Nanobody substitutions at the surface of TusB

The target is the sulfurtransferase complex subunit TusB from a Xanthomonadales bacterium.

Target sequence: MSALHHVSVGPTAREHWAQLELALGEGDVLVLLDGATADLAAIAAWKRSLALELRCVIPQIALLAGLAVPPAIEVIDDRHWWRLIASHEILLEWN

Starting nanobody, numbered sequentially along the chain: QVQLQESGGGLVQPGGSLRLSCSASGSEFLIIIMGWYRQALGKQRELVANIYSDGSTDYIDSVKGRFTISRDNAKNMVYLQMNSLKPEDTAVYFCNAVDIDLRRLSNIRRYWGQGTQVTVSS

All structures and binding outcomes described here are computed predictions, not measurements.

The first mutant places S56G/I108V on the binder; predicted affinity increases relative to the starting design. In CDR2, glycine gives up the hydrogen bond from S56 to target R83. In CDR3, the shorter V108 still rests on target H6 and I85 but leaves W81. Elsewhere, binder Y52 and D54 gain packing on target R79 and W82, respectively, so the smaller side chains may let their neighbours settle closer. Neither substitution can be credited alone, and both carry forward in the incumbent, the best design so far.

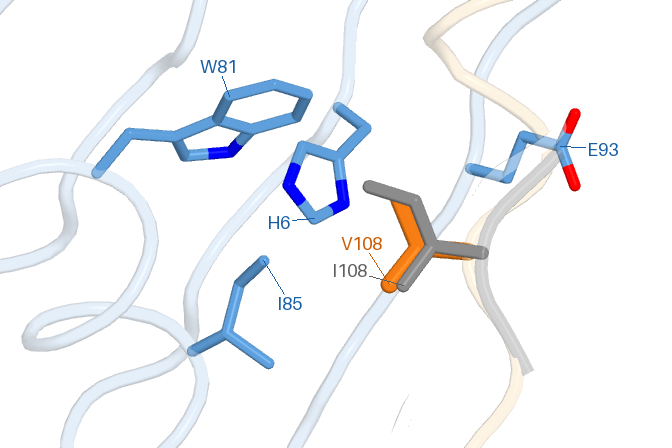
I108V beside target H6, W81, I85 and E93, with the old side chain gray, the new one orange and target residues blue. The close-ups each come from a single predicted structure, whose polar contacts are dashed; a bond that most other predictions lack is treated as absent in the text.

The predicted binding outcome for I33V/L105W, compared with the incumbent, is a loss. Binder I33 lies against target W82 and I85, whereas valine, one carbon smaller, only grazes A86. Tryptophan at binder position 105 keeps leucine's contacts with target L33, I61 and W81 but loses A62. Either substitution could spoil a close hydrophobic fit, and neither is kept.

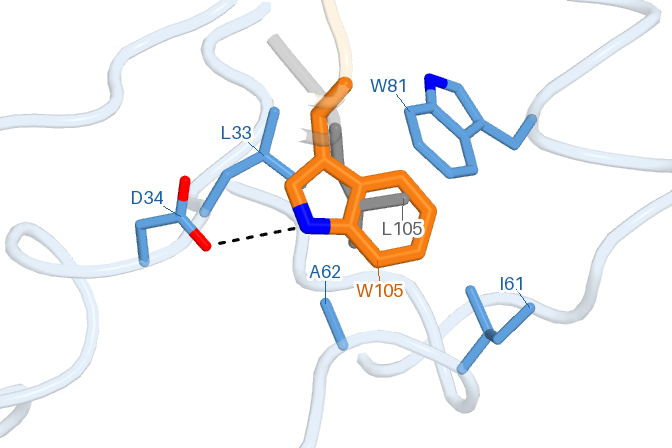
L105W with target L33, D34, I61, A62 and W81.

The D54Q/D58E mutant is set against the incumbent, and its modelled binding is far inferior. Binder D54 packs against target R79 and W82 and forms a salt bridge with R79; neutral glutamine loses all this and merely brushes target D78. Binder E58 preserves the salt bridge to target R83, which makes the missing charge at 54 the likelier cause.

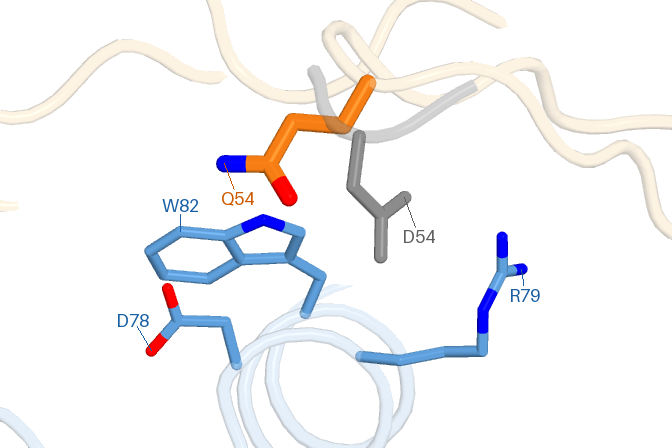
D54Q with target D78, R79 and W82.

With T57V/I100V introduced, the binder's predicted affinity rises above the incumbent's. Binder position 57 hardly reaches target R83 as either threonine or valine, and shortening I100 reduces its packing on target W81 to a glancing touch. These contacts do not explain the gain. Both substitutions join the incumbent.

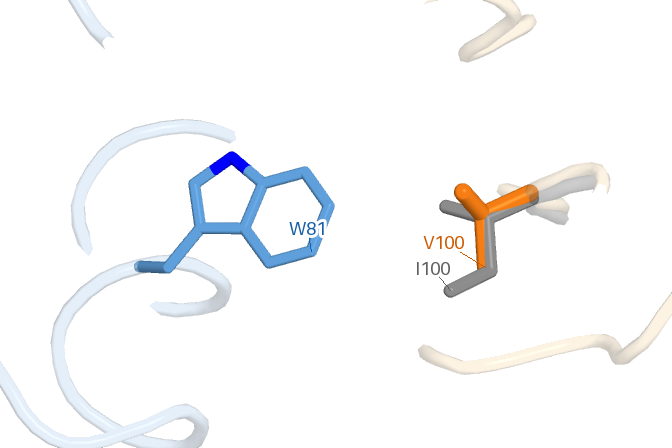
I100V with target W81.

Next comes D54W/G56E; expected affinity decreases sharply relative to the incumbent. Tryptophan still lies on target R79 and W82 but cannot replace aspartate's salt bridge to R79. Binder E56 forms a salt bridge to target R83 that glycine could not. Bulk at 54 and a new charge pair nearby appear to be poor compensation for the original pair.

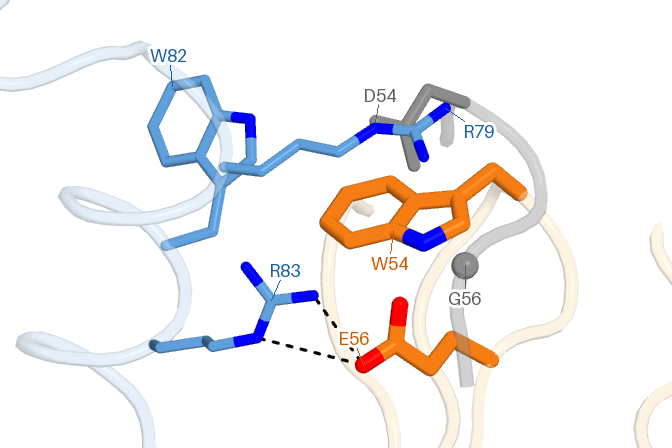
D54W/G56E with target R79, W82 and R83.

For Y52R/N107L/R109K, the computed outcome against the incumbent is a heavy loss, and the binder cannot be placed reliably on the target. In the incumbent, binder Y52 spans target R79, W82 and R83, while binder N107 and R109 make little or no contact. An arginine at 52 would sit between two positive target side chains, so repulsion and lost aromatic packing are plausible causes.

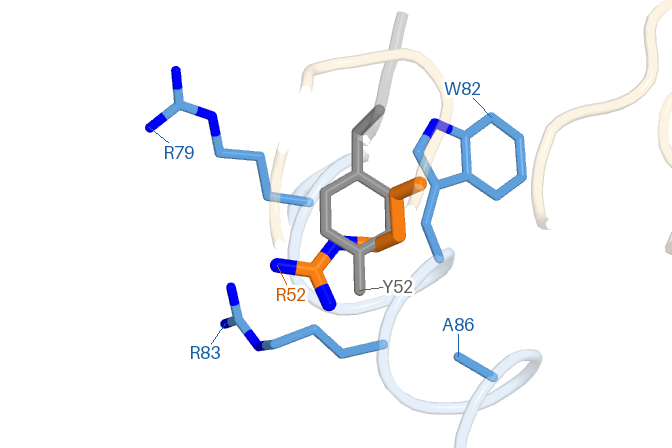
Y52R with target R79, W82, R83 and A86.

When L30I/S53I/V57T is set against the incumbent, its predicted binding is about the same. Binder I53 packs against target W82, which serine only skimmed. Binder position 30 still has no lasting contact, and 57 stays at the fringe of target R83. The added hydrophobic contact brings no evident net benefit, and the incumbent stands.

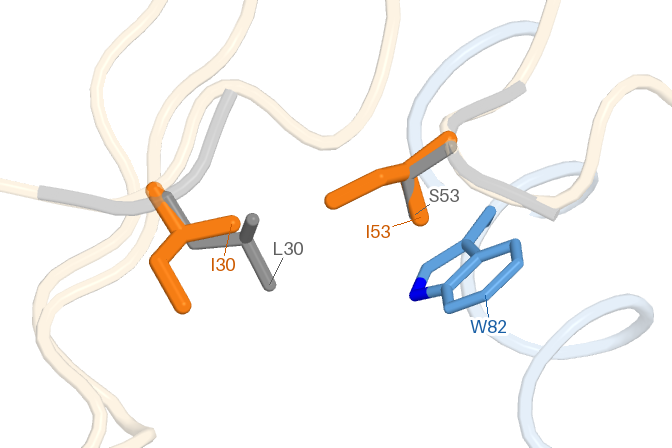
S53I and L30I, shown with target W82.

With I33L/S53E/R110S introduced, predicted affinity falls far below the incumbent's, and no dependable binding mode emerges. Binder R110 normally hydrogen-bonds to the backbone of target I85 and H88 and leans on L91, a reach that serine is unlikely to match. The other substitutions reshape I33 and put a charge near target W82, so the blame cannot be assigned to one site.

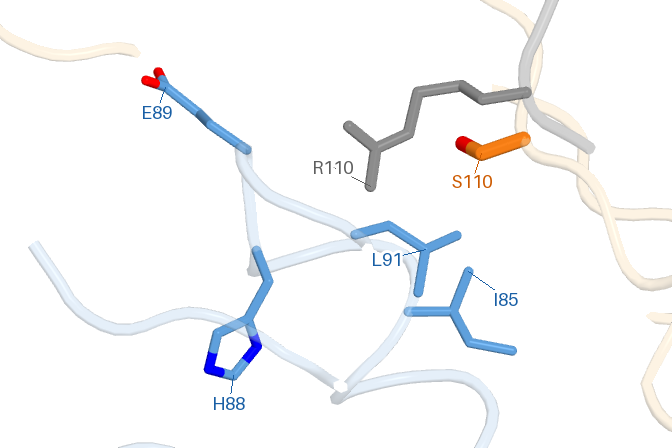
R110S with target I85, H88, E89 and L91.

The binder next receives D54S/R104Y/N107Y; modelled affinity decreases greatly relative to the incumbent. Serine trades the salt bridge with target R79 for hydrogen bonds to target D78. The binder shifts, its I33 and V98 leaving target I85 and its Y52 leaving target R83. Both tyrosines, like the residues they replace, make little or no contact. Losing the aspartate may release an anchor that holds the binder in register.

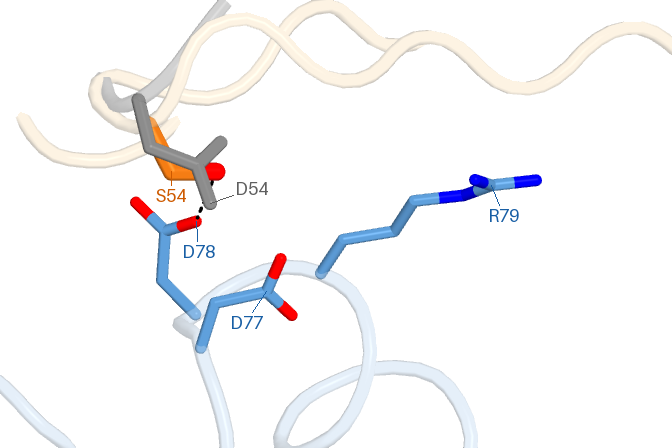
D54S with target D77, D78 and R79, the old binder overlaid on the new pose.

The predicted outcome for Y52F/D54P/V108E, with the incumbent as the point of comparison, is a large loss, and the binder's placement becomes uncertain. Phenylalanine removes the hydroxyl of Y52, proline removes the charge that pairs with target R79, and glutamate puts a charge where valine lay on target H6 and I85. Any of these could contribute.

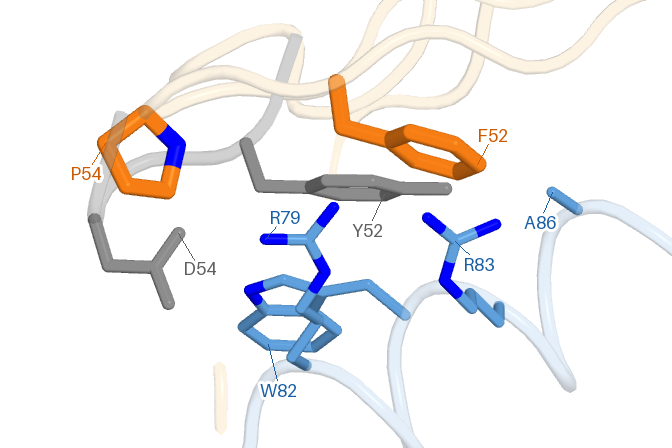
Y52F/D54P with target R79, W82, R83 and A86.

Set against the incumbent, G56Y/L102P is essentially indistinguishable in computed binding. Tyrosine lies across target R79 and R83, where glycine offered almost nothing, but binder Y52 and D54 stop packing on R79. Proline gives up only a faint contact with target I61. Gained and lost packing may cancel, and the incumbent stays.

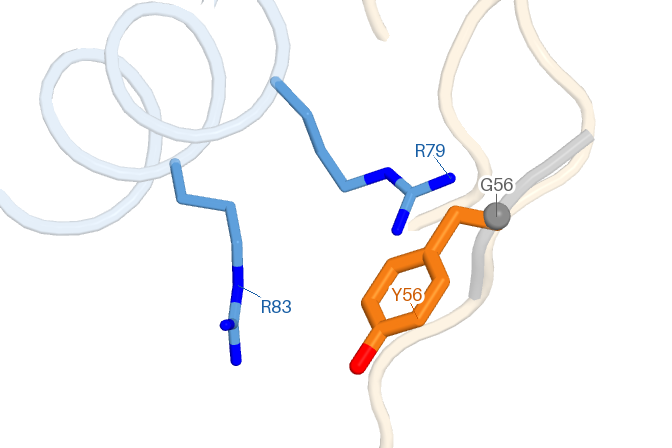
G56Y with target R79 and R83.

With I32L/S106A/V108P introduced, expected affinity drops steeply from the incumbent's, leaving no trustworthy model of the complex. Alanine lacks the hydroxyl through which binder S106 hydrogen-bonds to target D34, E93 and N95. Proline may distort CDR3 where V108 meets target H6 and I85, and leucine may fit target W82 differently from I32. Their effects cannot be separated.

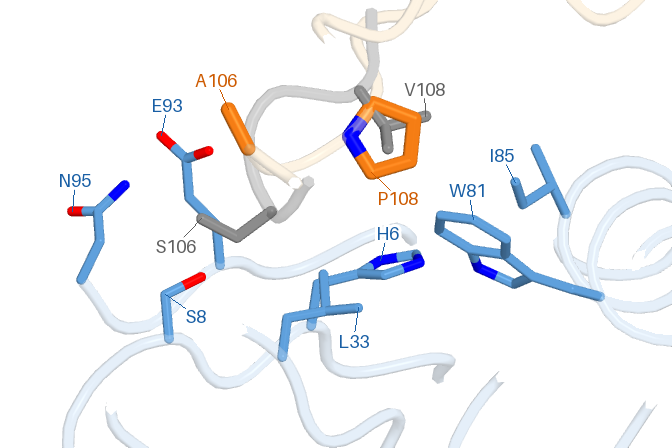
S106A/V108P with target H6, S8, L33, W81, I85, E93 and N95.

Another mutant carries S53I/L102P; predicted affinity roughly matches the incumbent's. Isoleucine again turns a light touch on target W82 into packing, and proline again drops the marginal contact with target I61. Both binder positions seem to tolerate these residues, but the incumbent is unchanged.

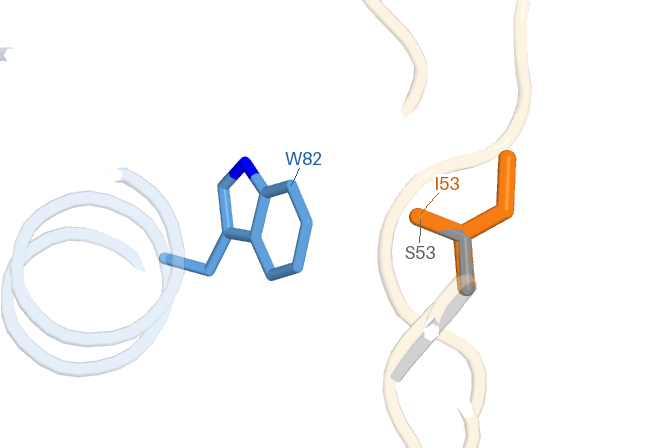
S53I with target W82.

The predicted binding outcome for L30I/G56Y/L102P, compared with the incumbent, is a gain. As before, Y56 covers target R79 and R83 while binder Y52 and D54 lose packing on R79, and P102 makes no stable contact. Only L30I distinguishes this mutant from the neutral G56Y/L102P, so it appears to tip the balance here, although it brought no gain alongside S53I/V57T. Neither residue at binder position 30 touches the target steadily, so the contacts leave this unexplained. All three substitutions enter the incumbent.

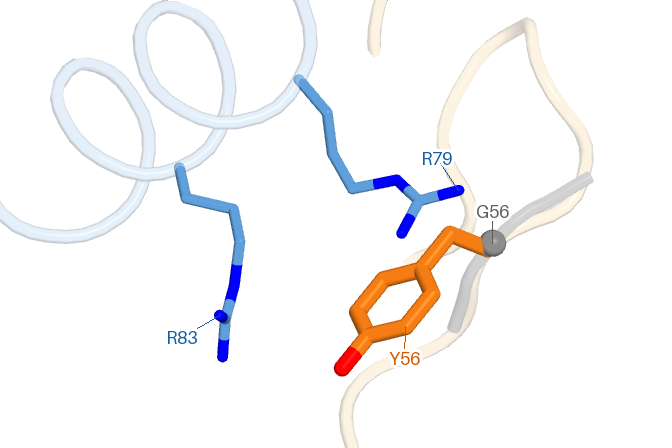
G56Y beside target R79 and R83.

Y52H/S106K is set against this new incumbent, and its modelled binding is much weaker, with no reliable placement. Binder S106 nestles against target H6 and E93 and hydrogen-bonds to E93. Lysine might seem suited to that acid, but it may be too long for the space. Histidine also offers target W82 and R83 a smaller ring than Y52 does.

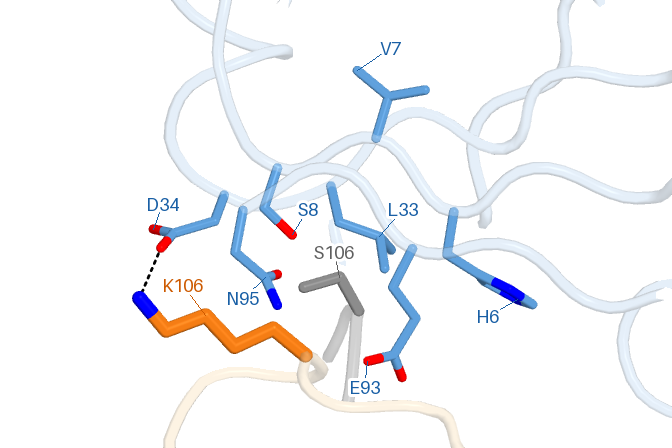
S106K with target H6, V7, S8, L33, D34, E93 and N95.

With I33L/Y56S introduced, predicted affinity falls below the incumbent's. Leucine keeps isoleucine's contact with target W82 but misses I85, suggesting that branching matters even at equal size. Serine scarcely reaches target R79 and R83, which tyrosine covered. Either loss of packing could account for the decline.

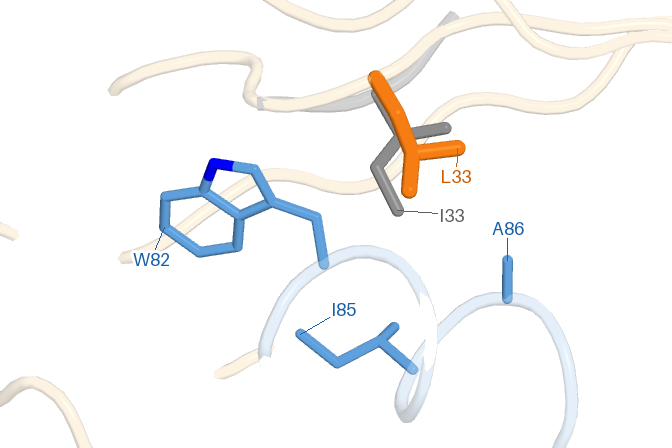
I33L with target W82, I85 and A86.

The binder takes I33W/D58Q; computed affinity decreases sharply relative to the incumbent, and its position on the target is unresolved. Tryptophan is probably too large for the space I33 fills beside target W82 and I85, while glutamine removes the charge that pairs binder D58 with target R83. Neither is kept.

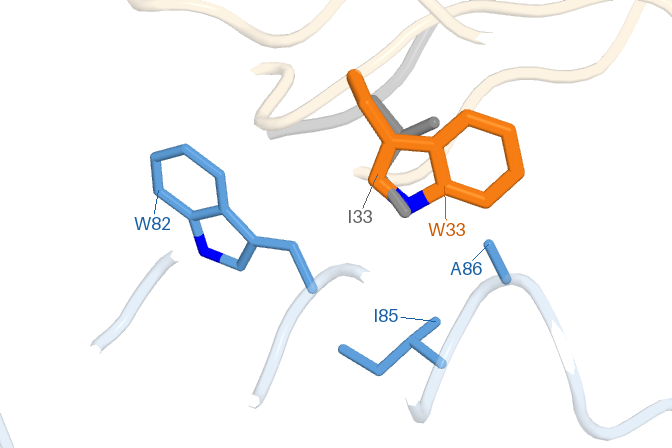
I33W with target W82, I85 and A86.

The best design overall carries L30I/S56Y/T57V/I100V/L102P/I108V relative to the starting nanobody, and is predicted to bind far better.

Final sequence: QVQLQESGGGLVQPGGSLRLSCSASGSEFIIIIMGWYRQALGKQRELVANIYSDGYVDYIDSVKGRFTISRDNAKNMVYLQMNSLKPEDTAVYFCNAVDVDPRRLSNVRRYWGQGTQVTVSS

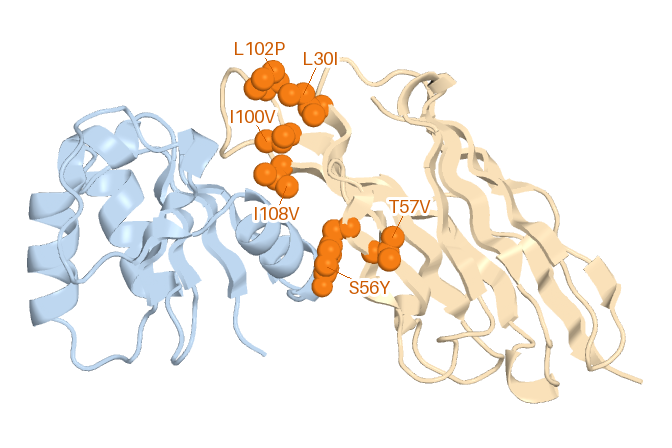
The whole final complex, with the target pale blue, the binder pale orange and side chains that differ from the start as orange spheres.

The predictions favor a binder that meets the target's helical R79 and R83 with both charge and aromatic surface: acids at binder positions 54 and 58, and tyrosines at 52 and 56. Target W82 and I85 suit medium-sized, branched hydrophobic residues, supplied by binder I32, I33, V98 and V108. In CDR3, L105 fits against target L33, I61 and A62, the small, polar S106 bonds to target D34 and E93, R104 pairs with target E93, and R110 reaches the target backbone at I85, H88 and E89.

Binder positions 30, 53, 57, 100 and 102 leave some room for change. The predictions disfavor every mutant that replaces binder I33, Y52, D54 or S106, although each such substitution comes with others. Above all, they argue against removing the negative charge facing target R79 or reshaping the isoleucine that spans target W82 and I85.